Nanobody designs against a Pontixanthobacter HdeA/HdeB family protein

The starting design was a 115-residue nanobody (VHH) set against an HdeA/HdeB family protein from Pontixanthobacter. All structures here were computed, and every effect on binding is a prediction drawn from them rather than a measurement.

Target sequence: MLNTFKYLPLVVAAAFAVPAAAQSDEEIYEGGVNCGALHSYISGALQDADEQAAGQAFESATRFFMLALVRNEETAENDMQKIVDSLIERIEGMESDTEIEEFIAAGIKRCEAFRESVAEEYDAIEFEDEAQEEPQAEE

Starting nanobody: EVQLVESGGGLVQTGDSLRLSCAASGSISSLKVAAWFRQAPGKQRELVARVIFADFTHYADFAKVRFTISRDTAKQTVYLQMSSLRPEDTAVYYCAVYSGRRLYWGQGTQVTVSS

Co-folded model of the target and the binder:
């Protein structure tokens, strides 16, 4: 079976070159910027339709971005912005809503595999709601 | 050591505007991932707004129309512009910033909105 990766535009192919089982800092960085960009796009697209889902996508985008940021603070923002710009351009060029939905669903599936492969680090990222000990007395 | 200092709080009237600032010092070189939270007396701390790369933002429902988060990375400062303030906005406002995998909090600035 031929590598379907070759049939994507170079920019989009690079944007979705997400390793299914990331092992190195370079692989984790790449997955972080690509999956962060995808979830940022999803969050923006859902803001008016389903704010709760948009917030969850924003949290995912943040966690993925943090995986990349800790590995290279100098490049992570620019690389992620380039990928977001590429996603928007690719989606605007698609002929149907079905094509767009399939493209997004495939990206989510790859990002879920990546997240599972780095789950220990991903889940260990301290999140805003967990920064302080909460008093038990108010329950 | 990372230190965050909020400022700009105070006593204001219903309908007023107020701009909160959060200045970072120490080893933080940029404020790429930041947030504002608030805590009213007797309530749990709640999200107000977040910002990540390229000023991509997310707001709680109560803040969507009236509040704006922004950052000035050259000044290492995060802002919360609040407009059309209401008594229910009375709270201590905290900024939070990621550095590495850790979340750092300021000490808070009090905002009190009177009728």
């Amino acid at each position: 079976m031929l590598n379907t990766f070759k049939y994507l535009p170079l920019v989009v192919a690079a944007a979705f070159a997400v390793p299914a089982a990331a092992q190195s800092d370079e692989e984790i960085y790449e997955g972080g910027v690509n999956c962060g960009a995808l979830h940022s796009y999803i969050s923006g697209a859902l803001q008016d339709a389903d704010e709760q889902a948009a917030g969850q996508a924003f949290e995912s985008a943040t966690r993925f971005f943090m995986l990349a940021l800790v590995r290279n603070e100098e490049t992570a923002e620019n690389d992620m912005q380039k990928i977001v710009d590429s996603l928007i351009e690719r989606i605007e060029g698609m002929e149907s809503d079905t094509e767009i939905e399939e493209f997004i669903a495939a990206g989510i599936k790859r990002c879920e595999a990546f997240r599972e492969s780095v789950a220990e680090e991903y889940d260990a990222i301290e999140f805003e709601d967990e920064a302080q000990e909460e008093p038990q007395a108010e329950e | 050591e990372v230190q965050l200092v909020e400022s700009g709080g105070g006593l204001v009237q219903t309908g007023d505007s107020l701009r909160l600032s959060c200045a970072a010092s120490g080893s933080i070189s940029s404020l790429k991932v930041a947030a504002w939270f608030r805590q009213a007396p007797g309530k749990q701390r709640e999200l107000v707004a977040r910002v990540i790369f390229a000023d991509f933002t997310h707001y709680a429902d109560f803040a969507k129309v009236r509040f704006t988060i922004s950052r000035d990375t050259a000044k290492q400062t995060v802002y919360l512009q609040m407009s059309s303030l209401r008594p229910e906005d009375t709270a201590v406002y905290y900024c939070a910033v990621y550095s590495g995998r850790r979340l750092y909090w300021g000490q808070g600035t009090q905002v009190t909105v009177s009728s």

Residues are numbered sequentially along each chain, not by an antibody scheme. The nanobody's CDR1 and CDR2 lay across a helical face of the target that included Phe58, Thr62, Phe65, Met66 and Met80. CDR3 and nearby framework residues met the target's acidic loop around Ile125 to Glu128. Each design was made from the incumbent, the best design up to that point, and compared with it.

Design 1. The binder mutations were Phe56→Lys and Arg102→His. Phe56 had rested against target Ser40, while Arg102 had only grazed target Glu126. The predicted call was reduced binding. The variant could not be placed reliably on the target. Replacing an aromatic ring with a charged chain may have cost packing, but either mutation could have been responsible.

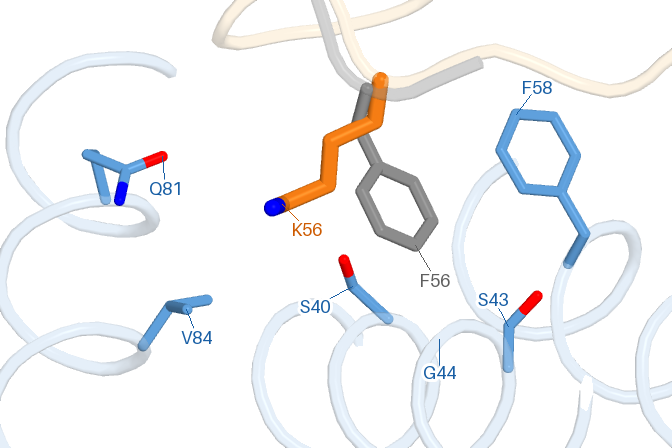
Phe56→Lys near target Ser40, Gln81 and Val84, with the old side chain gray, the new one orange and target residues blue. The close-ups each come from a single predicted structure, whose polar contacts are dashed; only those that persist from model to model count as bonds in the text.

Design 2. Binder Arg50→Asn came with Tyr98→Leu. Arg50 had lain against target Phe58 and Phe127 and formed a salt bridge with Glu128. Tyr98 had contacted target Met66 and Ile125 through Phe127, hydrogen bonding to the Glu126 backbone. The variant was expected to grip far more loosely than the incumbent. No dependable pose emerged. Both old residues had linked the helices to the loop, which their shorter replacements probably could not do.

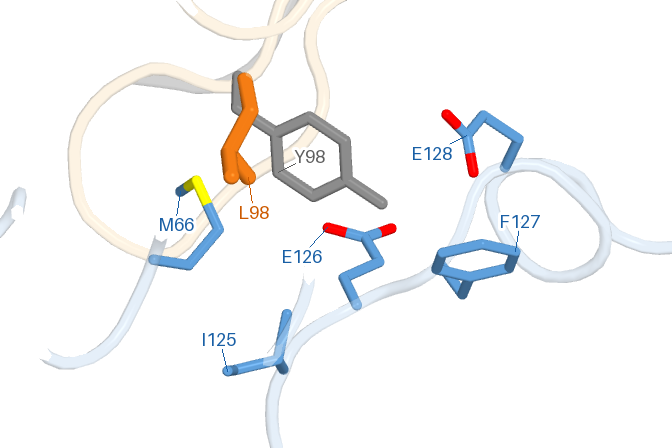
Tyr98→Leu laid onto the earlier pose, with target Met66, Ile125, Glu126 and Phe127.

Design 3. This design carried binder Ile52→Arg and Arg101→Leu. Ile52 had touched target Phe58 and Thr62. Arg101 had paired with target Glu121, contacted Ile125 and shared a backbone hydrogen bond with Glu126. Of the two designs, the better predicted binder was the incumbent, by a wide margin. The variant's placement was uncertain. A long, charged arginine plausibly fitted poorly in the largely nonpolar site at 52.

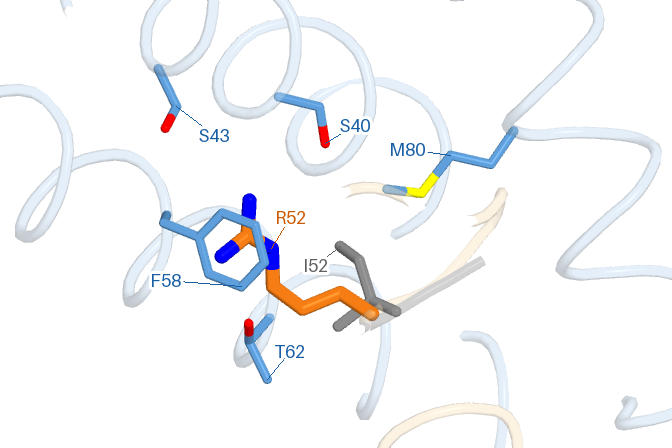
Ile52→Arg laid onto the earlier pose, with target Phe58, Thr62 and Met80.

Design 4. Binder Phe53→Trp was paired with Thr57→Ala. Phe53 had sat among target Ser40, Phe65, Glu77, Met80, Gln81 and Val84; Thr57 had just brushed Gln47 and Phe58. The predicted effect was essentially nil, and the incumbent stayed. Trp53 kept the same neighbors and added a hydrogen bond to Ser40, while Ala57 remained peripheral. The site apparently accepted a larger ring without rewarding it.

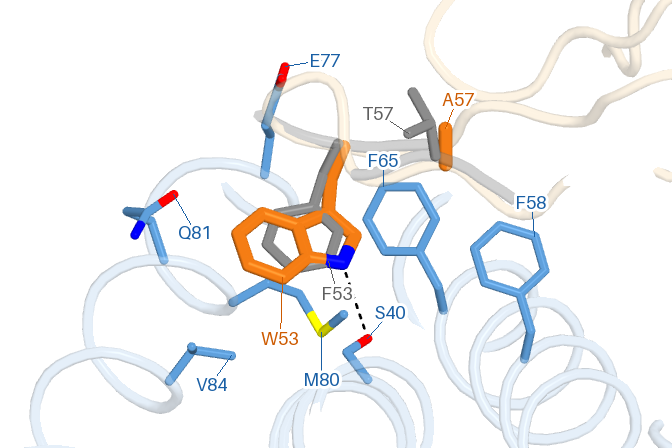
Phe53→Trp and Thr57→Ala, with target Ser40, Phe58, Phe65 and Met80.

Design 5. The binder took Arg50→Tyr and Tyr98→Pro, replacing the salt bridge partner of target Glu128 and the ring between Met66 and the loop. Its modeled grip was far looser than the incumbent's. No credible complex formed. Tyrosine lacks arginine's charge, and proline lacks tyrosine's reach and hydroxyl. As in design 2, the two losses could not be separated.

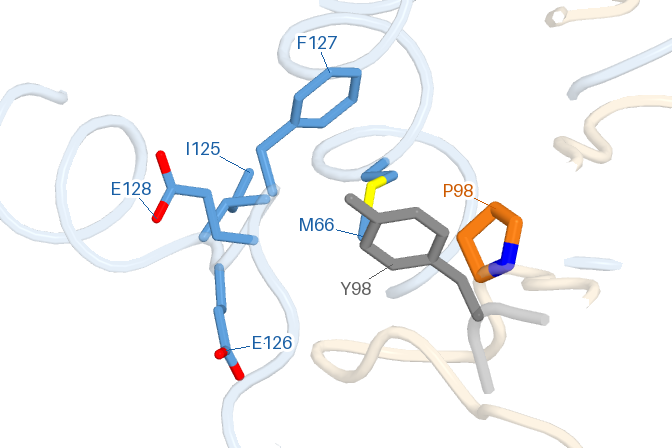
Tyr98→Pro, with target Met66 and Ile125 through Glu128.

Design 6. Binder Ile52→Leu accompanied Leu103→Tyr. Ile52 had met target Phe58 and Thr62, and Leu103 had leaned on Glu126 with a backbone hydrogen bond. Neither design was the better predicted binder, so the incumbent remained. Leu52 also reached target Ala61, Phe65 and Met80, while Tyr103 shifted to Phe127 and Glu128 and lost the hydrogen bond. A gain may have offset a loss, or both mutations may have been neutral.

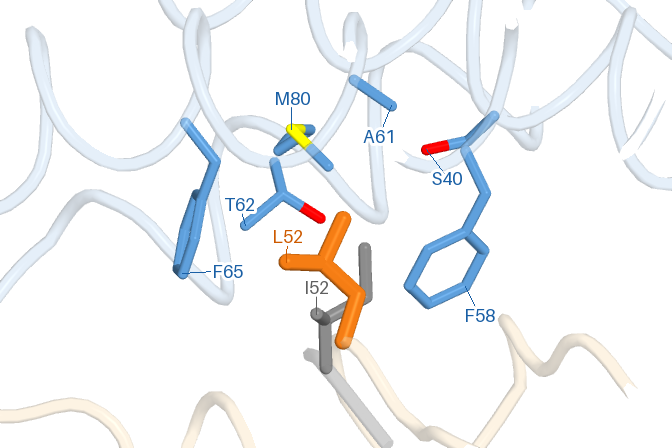
Ile52→Leu, with target Phe58, Ala61, Thr62, Phe65 and Met80.

Design 7. The binder mutations were Val33→Ile and Arg101→Ser. Val33 had touched target Phe65 and Met66, and Arg101 had engaged Glu121, Ile125 and the Glu126 backbone. The prediction was enhanced binding, and both mutations passed into a new incumbent. Ile33 extended to target Thr62, perhaps filling the nonpolar surface better. Ser101 kept the Ile125 contact and backbone bond, suggesting that the Glu121 salt bridge was dispensable.

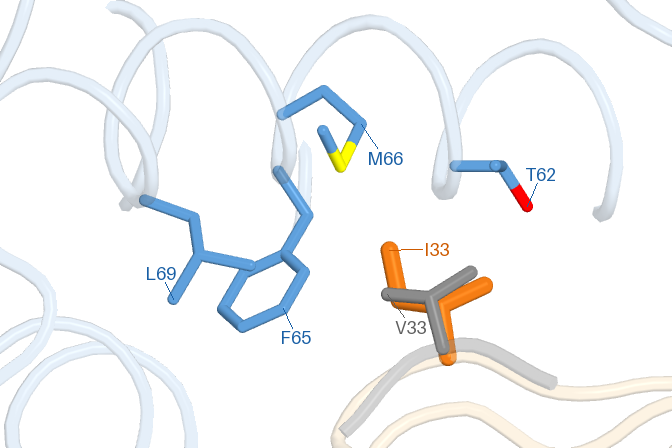
Val33→Ile, with target Thr62, Phe65, Met66 and Leu69.

Design 8. Binder Ile33→Pro was combined with Ile52→Leu. Ile33 had covered target Thr62, Phe65 and Met66; Ile52 now touched Phe58, Ala61, Thr62 and Phe65. The variant was expected to grip more tightly and became the incumbent. Pro33 kept the same partners, and Leu52 traded Ala61 for Met80. Binder Arg50 exchanged a hydrogen bond to the target's Glu128 backbone for a salt bridge. Proline may have stiffened CDR1, though neither mutation could be credited alone.

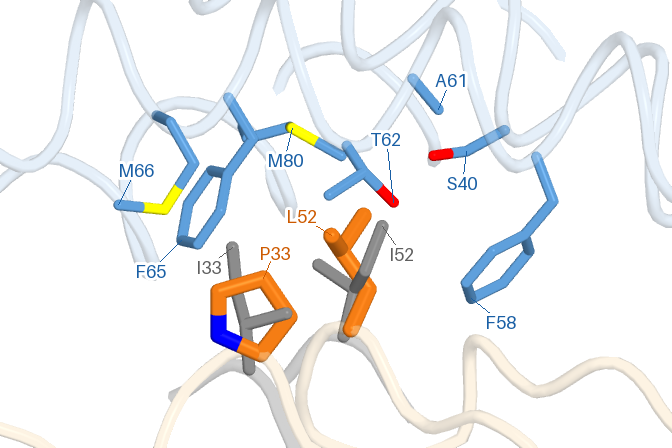
Ile52→Leu and Ile33→Pro, with target Phe58, Thr62, Phe65, Met66 and Met80.

Design 9. Here the binder received Leu52→Val and Phe56→His. Leu52 had contacted target Phe58, Thr62, Phe65 and Met80, and Phe56 had lain along Ser40, Gln81 and Val84. The better predicted binder was the incumbent. Val52 no longer reached Thr62 or Met80, while His56 hydrogen bonded to Ser40 and Gln81. Those polar bonds seemingly did not make up for the lost nonpolar packing.

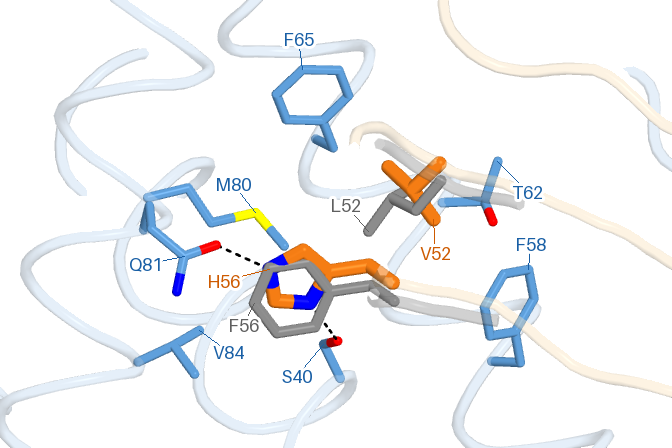
Leu52→Val and Phe56→His, with target Ser40, Thr62, Met80 and Gln81.

Design 10. Binder Leu52→Tyr came with Arg102→Lys. Leu52 had occupied the site between target Phe58 and Met80, and Arg102 had by now formed a salt bridge with Glu126. The predicted call was sharply reduced binding. The variant found no trustworthy position. Since lysine preserved the charge, a bulky ring crowding the site at 52 seemed the likelier cause.

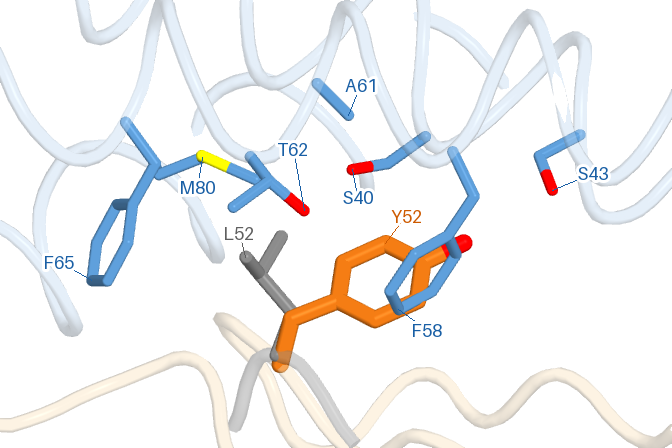
Leu52→Tyr laid onto the earlier pose, with target Phe58, Thr62, Phe65 and Met80.

Design 11. Binder Leu52→Phe and Arg102→Thr altered the same contacts, with the target's helical face and its Glu126. The expected grip was much looser than the incumbent's. Again the pose was unresolved. Phenylalanine lacks tyrosine's hydroxyl, so ring bulk was a plausible common problem, although threonine also removed the charge at 102.

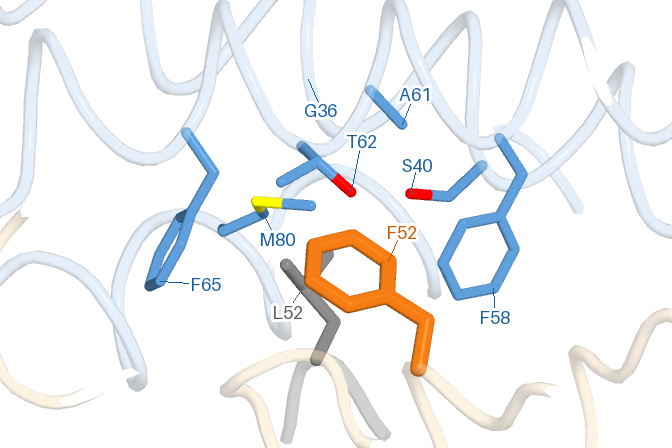
Leu52→Phe, with target Phe58, Ala61, Thr62, Phe65 and Met80.

Design 12. Binder Phe53→Gly was paired with Arg102→Lys. Phe53 had nestled against target Phe65, Glu77, Met80 and Gln81, and Arg102 had paired with Glu126. The incumbent was the better predicted binder. Gly53 only skimmed Glu77, and Lys102 hardly reached Glu126. Binder Phe56 picked up target Met80, apparently without replacing the missing ring. The pose survived with Lys102, which pointed further toward Tyr52 as the problem in design 10.

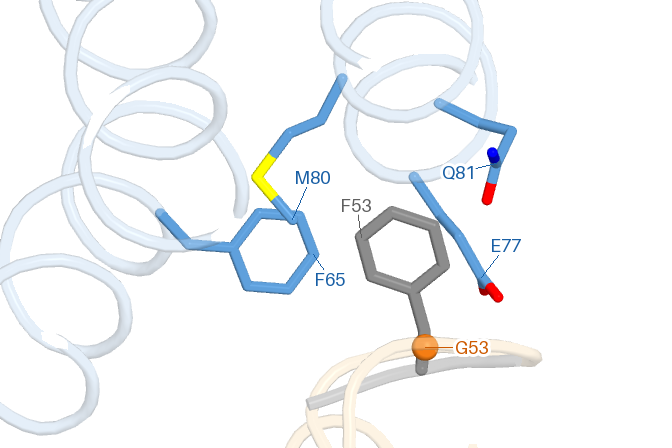
Phe53→Gly, with target Phe65, Glu77, Met80 and Gln81.

Design 13. The binder mutations were Arg50→Lys and Leu52→Asp. Arg50 had touched target Phe58 and Phe127 and bridged to Glu128 and Asp129; Leu52 had sat between Phe58 and Met80. Predicted binding fell steeply. No convincing pose was obtained. Burying a carboxylate in a nonpolar site was probably costly, which left open whether lysine could stand in for Arg50.

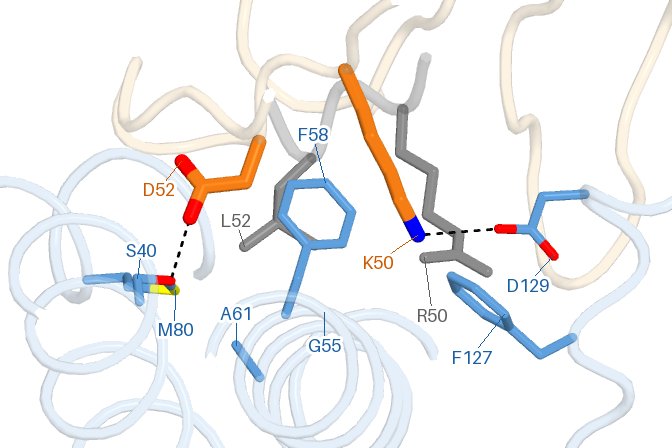
Leu52→Asp and Arg50→Lys, with target Phe58, Met80, Phe127 and Asp129.

Design 14. Binder Ser101→Arg came with Leu103→Ala. Both old residues had hydrogen bonded through their backbones to target Glu126, with Ser101 touching Ile125 and Leu103 touching Glu128. The modeled grip was far looser than the incumbent's. Both hydrogen bonds disappeared: Arg101 kept only Ile125, and Ala103 scarcely met Glu128. Binder Arg71 also lost its salt bridge to target Glu77. Arginine at 101 had supported the backbone bond in the starting design, so Ala103, or the combination, may have loosened CDR3.

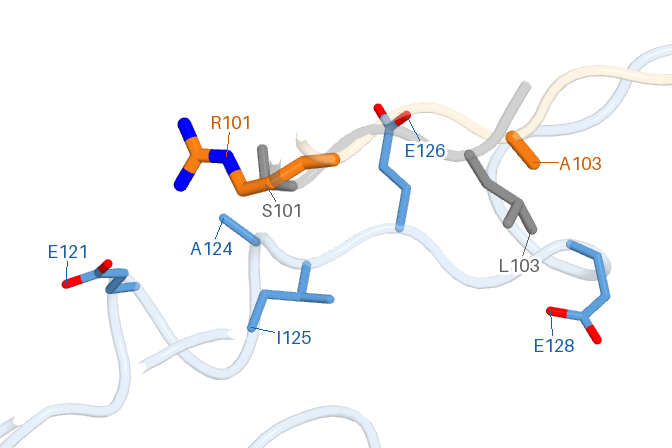
Ser101→Arg and Leu103→Ala, with target Ile125, Glu126 and Glu128.

Design 15. Binder Ala54→Ser accompanied His58→Asn. The alanine had made only slight contact with target Gln81. The histidine had hydrogen bonded to target Glu51 and rested on Ala54, Gly55 and Phe58 of the target. The better predicted binder was the variant, which became the incumbent. Ser54 stayed marginal, while Asn58 kept target Phe58 and hydrogen bonded to Gln47. Binder Asp61 gained a backbone bond to target Glu51, and binder Lys32 lost its salt bridge to Glu77. The smaller amide may have let this edge settle better, though its effect was not isolated.

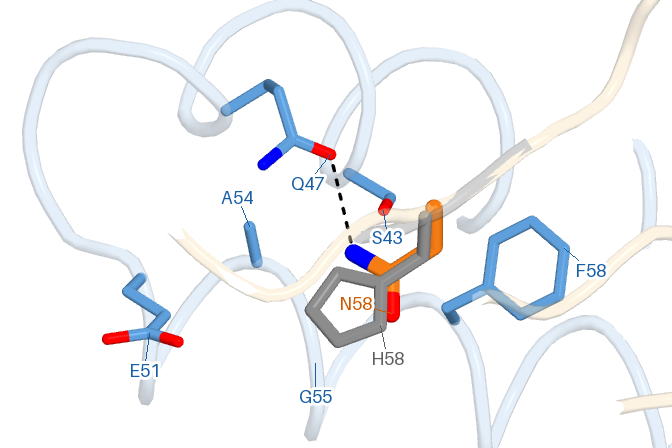
His58→Asn, with target Gln47, Glu51, Ala54, Gly55 and Phe58.

Design 15 was the best overall, with a confidently modeled interface and far better predicted binding than the start. It carried Val33→Pro, Ile52→Leu, Ala54→Ser, His58→Asn and Arg101→Ser.

Final nanobody: EVQLVESGGGLVQTGDSLRLSCAASGSISSLKPAAWFRQAPGKQRELVARVLFSDFTNYADFAKVRFTISRDTAKQTVYLQMSSLRPEDTAVYYCAVYSGSRLYWGQGTQVTVSS

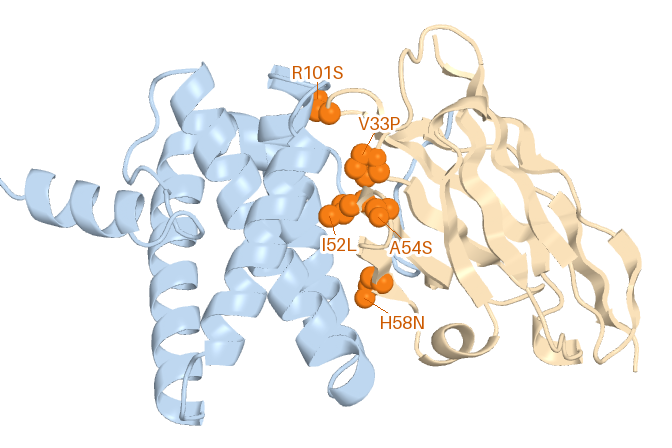
The final complex, with the target pale blue, the binder pale orange and side chains that differ from the start as orange spheres.

Because mutations always came in pairs, preferences at single positions remained inferences. On the target's helical face, the predictions favored a compact nonpolar residue at binder position 33 against Thr62, Phe65 and Met66, a leucine-sized side chain at 52 against Phe58 and Thr62, and aromatic rings at 53 and 56 toward Met80, Gln81 and Val84. At the edge, they favored the design with a small amide at 58 bonding to target Gln47.

Along the target's acidic loop, they favored keeping binder Arg50 opposite Glu128, Tyr98 spanning Met66 and the loop, and CDR3 backbone bonds to Glu126, with serine sufficient at 101. Designs fared worse in the predictions when they put a charge, a ring or the shorter valine at 52, removed the ring at 53, made 56 polar, combined Arg101 with Ala103, or replaced Arg50, Tyr98 or Arg102.